Antibody edits against a deoxyuridine 5'-triphosphate nucleotidohydrolase

A tryptophan on a helix, the only one in the target sequence, distinguished the site studied on deoxyuridine 5'-triphosphate nucleotidohydrolase from Acari. The rest of the site was mostly loops, mixing hydrophobic and charged residues. The binder was an antibody Fv. All structures and binding outcomes were computed by a predictive model, and none was measured.

Target sequence: MEPSKYKLRFKKLDPSAIAPIRMSSLSAGIDLHSKEDTTVPASGRQLIGTGLQLQIPLNCYGRIAPRSGMAWNYFLDVGAGVIDSDYTGEVKVLLFNFGKEDYKVKQGDRIAQLICEKIIYPEIEEMKELKENPKADGRADNGFGSTGR

Starting design: VH: DVQLQESGPSLVKPSQTLSLTCSVTGDTIRFGMWSWIRKFPGNRLEYMGYVAEGDKTFYNPSLKSRISITRDTSKNQYYLDLNSVTTEDTATYYCANENFDYWGQGTLVTVSA VL: DIVLTQSPATLSVTPGNSVSLSCRASQSINDLLHWYQQKSHESPRLLIKYAFILLSGIPSRFSGSGSGTDFTLSINSVETEDFGMYFCQQILQLPFTFGGGTKLEIK

Predicted starting complex, target first:
Amino acid sequence: MEPSKYKLRFKKLDPSAIAPIRMSSLSAGIDLHSKEDTTVPASGRQLIGTGLQLQIPLNCYGRIAPRSGMAWNYFLDVGAGVIDSDYTGEVKVLLFNFGKEDYKVKQGDRIAQLICEKIIYPEIEEMKELKENPKADGRADNGFGSTGR
Amino acid sequence: DVQLQESGPSLVKPSQTLSLTCSVTGDTIRFGMWSWIRKFPGNRLEYMGYVAEGDKTFYNPSLKSRISITRDTSKNQYYLDLNSVTTEDTATYYCANENFDYWGQGTLVTVSA
Amino acid sequence: DIVLTQSPATLSVTPGNSVSLSCRASQSINDLLHWYQQKSHESPRLLIKYAFILLSGIPSRFSGSGSGTDFTLSINSVETEDFGMYFCQQILQLPFTFGGGTKLEIK
Repeated sequence: MEPSKYKLRFKKLDPSAIAPIRMSSLSAGIDLHSKEDTTVPASGRQLIGTGLQLQIPLNCYGRIAPRSGMAWNYFLDVGAGVIDSDYTGEVKVLLFNFGKEDYKVKQGDRIAQLICEKIIYPEIEEMKELKENPKADGRADNGFGSTGR
Repeated sequence: DVQLQESGPSLVKPSQTLSLTCSVTGDTIRFGMWSWIRKFPGNRLEYMGYVAEGDKTFYNPSLKSRISITRDTSKNQYYLDLNSVTTEDTATYYCANENFDYWGQGTLVTVSA
Repeated sequence: DIVLTQSPATLSVTPGNSVSLSCRASQSINDLLHWYQQKSHESPRLLIKYAFILLSGIPSRFSGSGSGTDFTLSINSVETEDFGMYFCQQILQLPFTFGGGTKLEIK
């Protein structure tokens, strides 16, 4: 088993916080838990604290994503969800509830997953014209040699 | 609420394949992680593995590739196959959900000639 | 694999007295530990998740504490229905290993 080159470091800001956890060794996301009992109202929203401060690896940002089962079974979605690498506050999860019933959250419930995603930080430059753009990649459309077509 | 129920033979001969079914009601197995655990005589619990969303699996290395866990989302069932069993595989077998807050009742499987 | 060592193996207690059960991990597992009760011929019953969170329906005489490598399940004023086996399980890394158990029995 090779250790990861990257570490997600965390600090509990609140004794009610739960350590983030990767349940499946191949899971893209790291589970985030609610520090508190609360309710996401039907057709409403709730901002839920994790009690965690995170240190996102350099050249990454944290994306808070919904858990598939919560989305399917309970019509829950995550709003916003961009955690910059220099953010030092408590990580919070914004849940929208598109369902007809209130969703009760208990302390320790898994409410979202965090994905650390590598990104680039391009300088922004205005041009009068865009030239030298590569042509659209025609490999997918030009009979690129997949035999299963 | 969520219920899990194991089913399958209670007696299996050595060298055969032990095959069990976990039937789930009150939740869909399409998402999350769905586990098998066994308890040996003498009260030792062993986490065997899971099947999860996307048919991803984990198998405890202690089972040396003898184990297979599969699912049928249309039946809301998942399955354990344990190949080449010996008397040391005699145990009570449990299925459990992702949070381990719901377990089946358990099924005792005896491996005996 | 992360090894969980439970002690004592057997704990005899008179109902009404309080007890503590120990679970020690071979490496830090943060707070990622579950406690179970299992009575004869029953499936394990999750009592406490993440070291200190009591599940709904579990009597308040049960509590959990600890983090890192040393964890404790406490039962204040043991009742007759509390006798049985108690197991800890770590959920930091696969395989999600269990401790060897503590048998709680009447003195």

Residues were numbered sequentially along each chain. Initially, the light chain covered target I18, A19 and I21, the heavy chain met target R67, R110 and the W72 helix, and both touched target M23. Each round edited the best design so far, called the baseline.

Round 1. Heavy-chain T28D + light-chain N30Y improved predicted binding and became the baseline. Light-chain N30 had rested against target A19, and the larger tyrosine also reached F10, a plausible aromatic pairing. Heavy-chain position 28 stayed peripheral, grazing target W72 and N73 before and only W72 afterward. The added packing may have helped, but the edits were not separated.

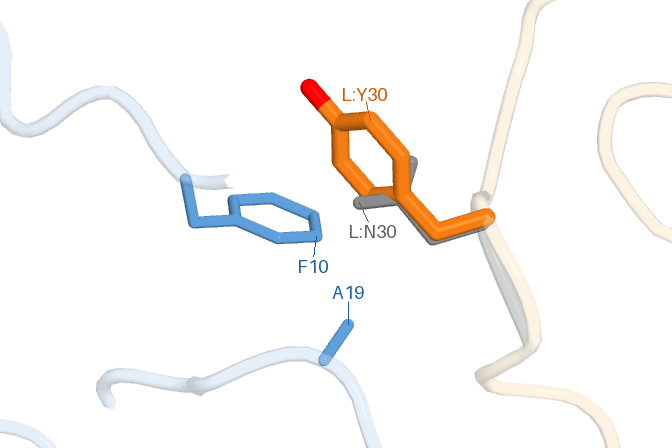
Light-chain N30Y beside target F10 and A19, with the old side chain gray, the new one orange and target residues blue. Dashes in these pictures mark polar contacts in a single prediction; a bond that most other predictions lack is treated as absent in the text.

Round 2. With heavy-chain D28K + light-chain K49S, predicted binding was much weaker, and both edits were dropped. Light-chain K49, a framework residue, had formed a salt bridge with target D109, whereas the short, neutral serine made no lasting contact. Heavy-chain K28 only brushed target N73. Some packing on target A19, I21 and S68 also disappeared, so losing the charge pair may have unsettled the wider interface.

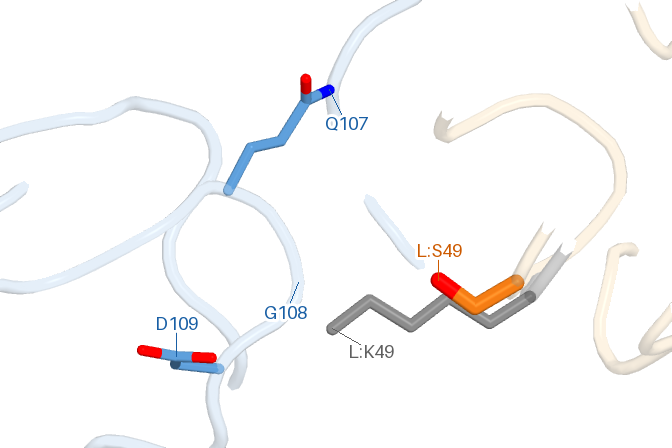
Light-chain K49S with target Q107, G108 and D109.

Round 3. Heavy-chain Y50F + light-chain Y30L + L92D greatly reduced predicted binding, and the baseline stood. Without its hydroxyl, heavy-chain position 50 lost a hydrogen bond to target S24. Light-chain L30 still met target F10 and A19, position 92 had no steady contact in either form, and light-chain D31 stopped packing against target I18. The missing hydrogen bond was one possible cause.

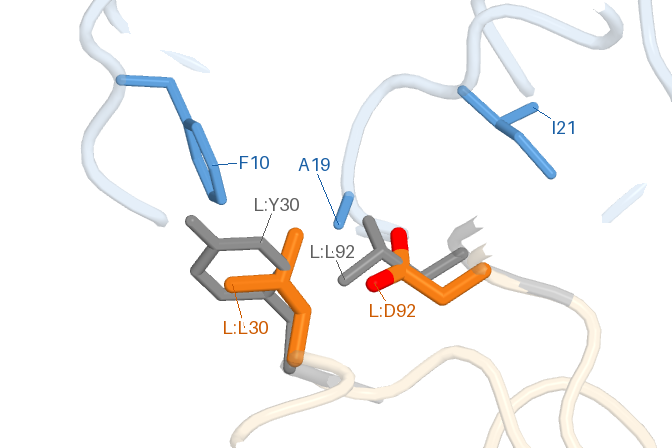
Light-chain Y30L + L92D near target F10, A19 and I21.

Round 4. Light-chain L92K + F96L gave stronger predicted binding, and both edits were carried forward. Leucine lay against target M23 as phenylalanine had, while position 92 remained without a stable partner. An aliphatic side chain may have fitted the flexible methionine better, but the contacts did not explain the gain.

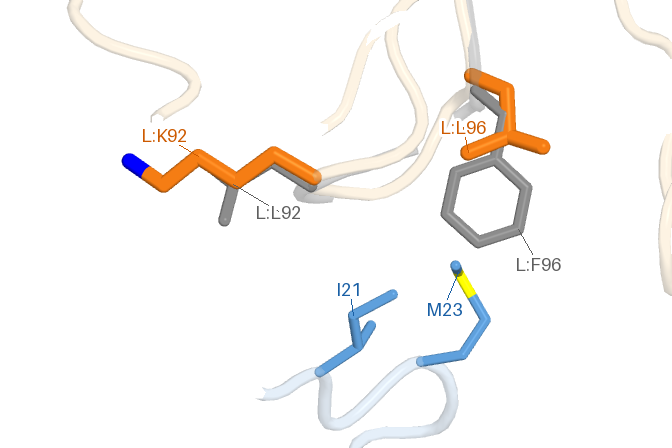
Light-chain L92K + F96L with target I21 and M23.

Round 5. After light-chain Y50W + F52L + I53Q, predicted binding was far weaker, and the edits were discarded. All the original side chains had packed around target I18. Light-chain Y50 had also touched target G108 and hydrogen-bonded to H33. The variant could not be placed reliably, so disruption of this largely hydrophobic cluster was only an inference.

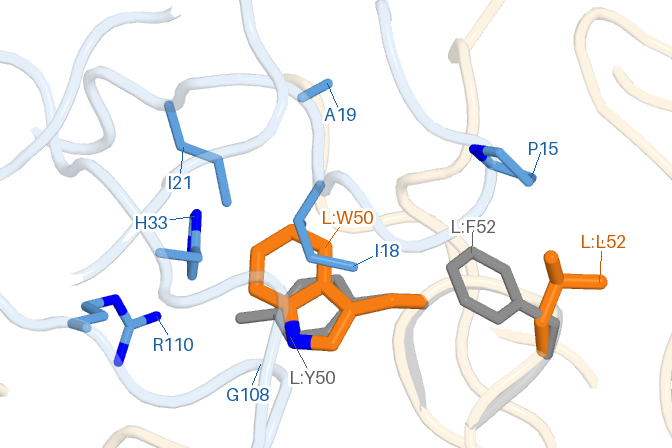
Light-chain Y50W + F52L laid onto the baseline pose, near target I18, H33 and G108.

Round 6. Heavy-chain K56Y + light-chain L96I left predicted binding essentially unchanged, and neither edit was adopted. The lysine had only skimmed target L26 and S27, and tyrosine found no consistent contact. Isoleucine preserved the packing on target M23, suggesting that either aliphatic isomer suited it.

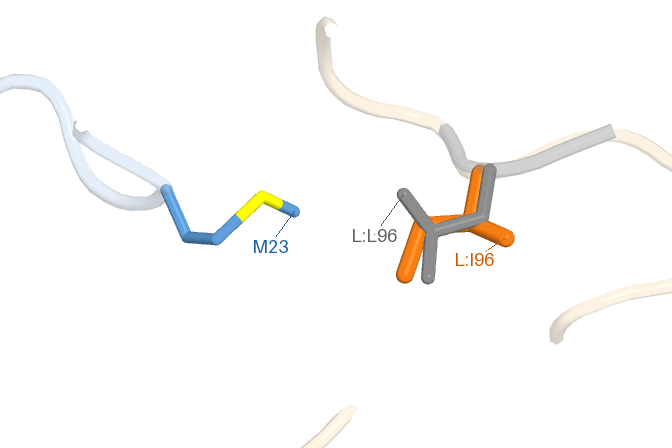
Light-chain L96I beside target M23.

Round 7. Heavy-chain N99W + light-chain D31M sharply reduced predicted binding and were not kept. Tryptophan lay against target R67 and R110 but gave up the asparagine's hydrogen bond to R110. Methionine touched target K12, I18 and A19, yet could replace neither the aspartate's salt bridge to K12 nor its hydrogen bond to the A19 backbone. Packing apparently did not compensate for the lost polar bonds.

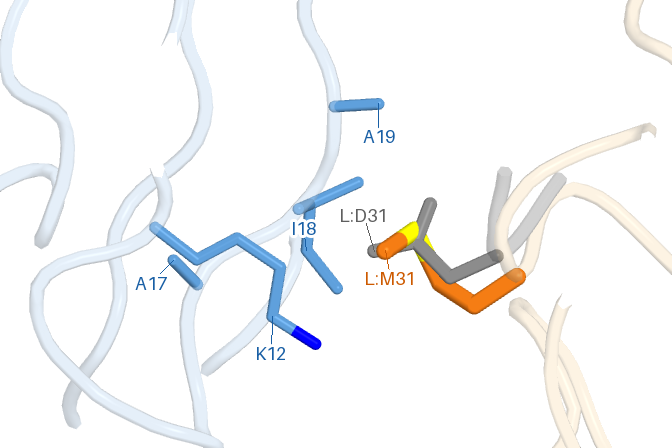
Light-chain D31M with target K12, A17, I18 and A19.

Round 8. For heavy-chain F31L + light-chain Y30L, predicted binding was much weaker, so the baseline was retained. Each leucine kept its predecessor's target partners: S68, G69 and W72 for the heavy chain, and F10 and A19 for the light chain. Elsewhere, light-chain F52 lost its contact with target I18, while light-chain K49 gained a hydrogen bond to the target Q107 backbone. A flat ring may have covered the W72 helix better than leucine, although Y30L had also featured in the loss of round 3.

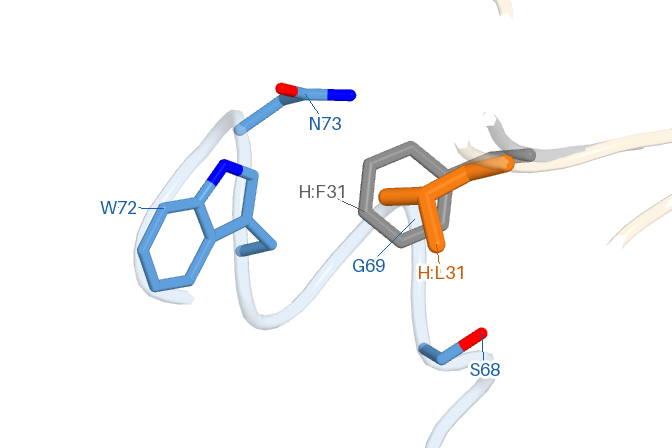
Heavy-chain F31L with target S68, G69, W72 and N73.

Round 9. Light-chain Y50E + I53P + S56H greatly reduced predicted binding and were rejected. The tyrosine had engaged target I18, H33 and G108, the isoleucine had met I18 and Q107, and the serine had just reached K106. No dependable pose emerged. Glutamate would offer less nonpolar surface than the ring, and proline might have distorted the loop.

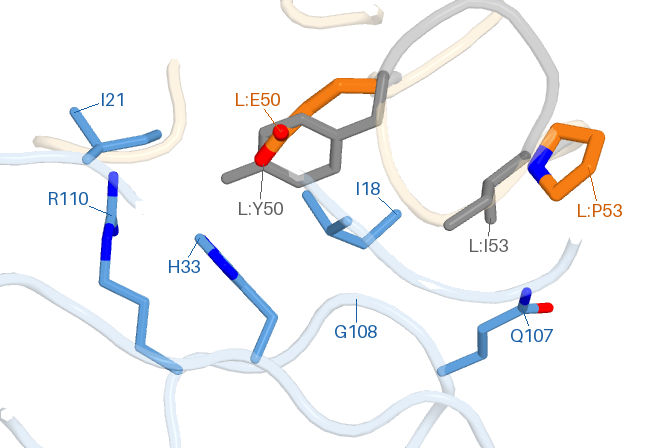
Light-chain Y50E + I53P laid onto the baseline pose, near target I18, H33 and Q107.

Round 10. With light-chain Y30N + I91V, predicted binding was about the same, and the baseline stayed. Asparagine kept target A19 but lost F10, while valine, like isoleucine, only grazed target I21 and M23. The F10 contact therefore seemed dispensable here, which cautioned against crediting round 1 to tyrosine alone.

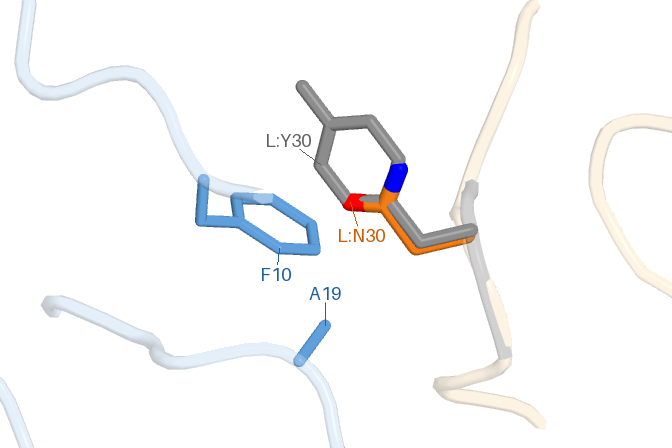
Light-chain Y30N beside target F10 and A19.

Round 11. Heavy-chain E98D + light-chain Y50I + F52N made predicted binding far weaker and were set aside. Heavy-chain E98, although close to the like-charged target D31, had formed salt bridges with target R67 and R110. Both light-chain rings had rested on target I18. The new pose was uncertain, and either the shorter acid or the loss of the rings could have contributed.

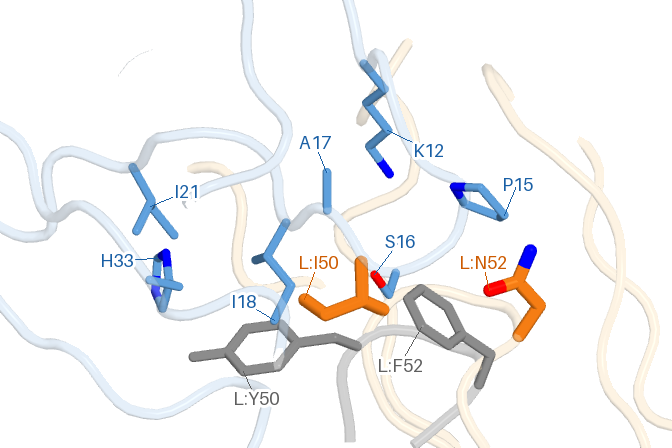
Light-chain Y50I + F52N with target S16, I18 and H33.

Round 12. Following light-chain Y30R + K49L, predicted binding was heavily reduced, and neither edit was retained. The tyrosine had covered target F10 and A19, and the lysine had paired with D109. The variant had no trustworthy placement. Leucine could not supply the salt bridge, echoing round 2, and arginine may have been repelled by nearby target K12.

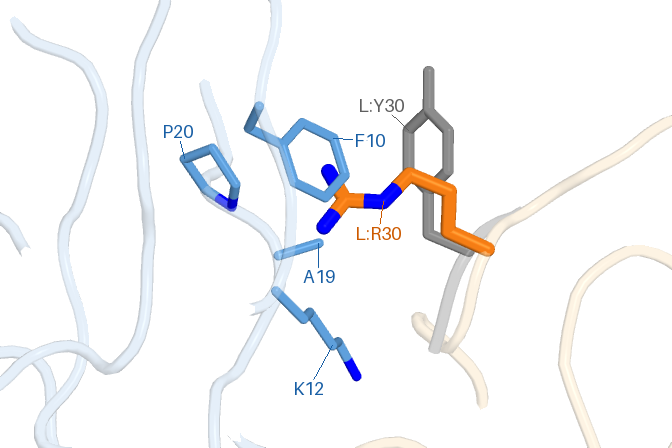
Light-chain Y30R laid onto the baseline pose, near target F10, K12 and A19.

Round 13. Heavy-chain R30T + light-chain Y50R gave much weaker predicted binding, leaving the baseline in place. Heavy-chain R30 had made only glancing contact with target W72, whereas light-chain Y50 had been seated among target I18, H33 and G108. The new contacts could not be established. Losing that ring, and placing a positive charge near target R110, seemed the likelier cause.

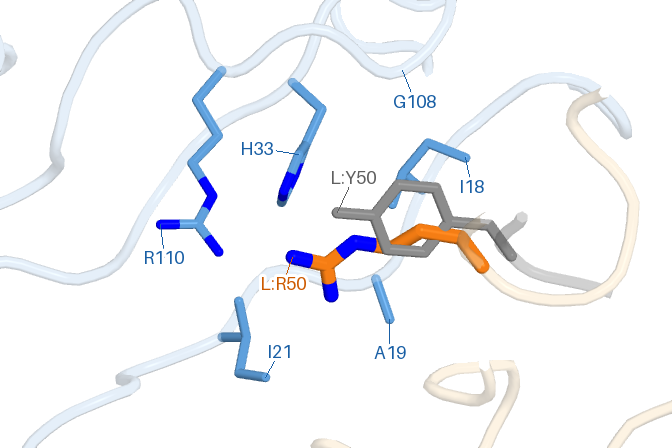
Light-chain Y50R with target I18, H33, G108 and R110.

Round 14. Light-chain I91V + L94V + L96I improved predicted binding and became the baseline. Positions 94 and 96 still packed against target M23, and position 91 still brushed target I21 and M23. Heavy-chain E98 lost its salt bridge to target R110, so the contacts gave no clear reason for the gain. Compact, beta-branched side chains may have fitted better around the methionine. Only L94V had not appeared in a neutral round, but it was never tested alone.

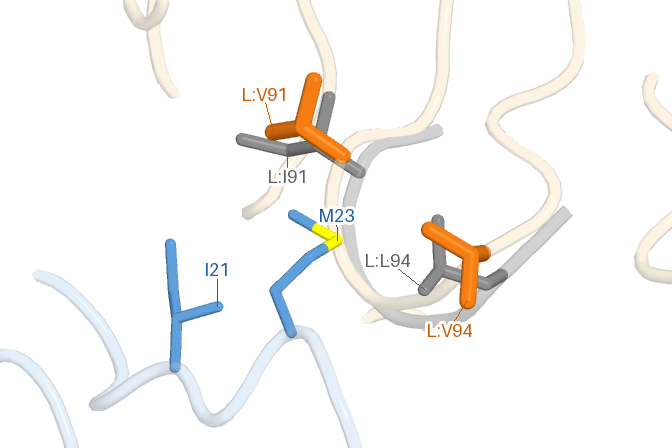
Light-chain I91V + L94V beside target I21 and M23.

The design from round 14 was the best overall, with far stronger predicted binding than the start. Relative to the start, it carried heavy-chain T28D and light-chain N30Y + I91V + L92K + L94V + F96I, and its interface was predicted with confidence.

Final design: VH: DVQLQESGPSLVKPSQTLSLTCSVTGDDIRFGMWSWIRKFPGNRLEYMGYVAEGDKTFYNPSLKSRISITRDTSKNQYYLDLNSVTTEDTATYYCANENFDYWGQGTLVTVSA VL: DIVLTQSPATLSVTPGNSVSLSCRASQSIYDLLHWYQQKSHESPRLLIKYAFILLSGIPSRFSGSGSGTDFTLSINSVETEDFGMYFCQQVKQVPITFGGGTKLEIK

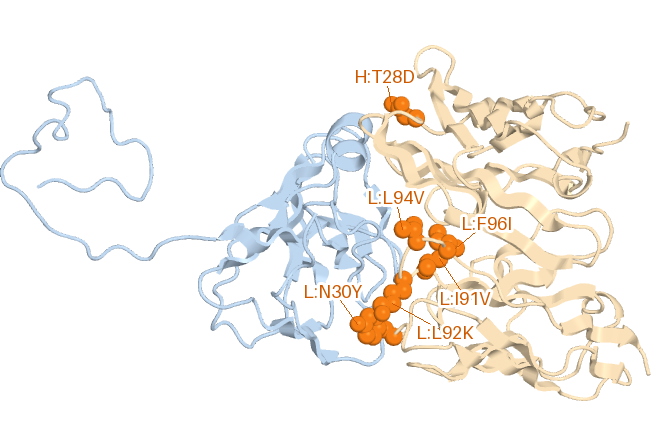
The final complex, with the target pale blue, the binder pale orange and side chains that differ from the start as orange spheres.

Because edits always came in groups, preferences at single positions remained inferences. The predictions favored a hydrophobic cluster of light-chain Y50, F52 and I53 around target I18, with the tyrosine hydrogen-bonded to target H33. They also favored matched polar partners: light-chain K49 for target D109, light-chain D31 for target K12, and heavy-chain E98 and N99 for target R67 and R110. Target M23 was best served by compact aliphatic residues at light-chain positions 94 and 96, and the W72 helix by an aromatic ring at heavy-chain position 31. Light-chain position 30 accepted tyrosine or asparagine, while leucine and arginine appeared only in much poorer designs. The changes to avoid, according to the predictions, were replacing light-chain Y50, removing the charges at light-chain positions 31 and 49, and trading hydrogen bonds for nonpolar bulk.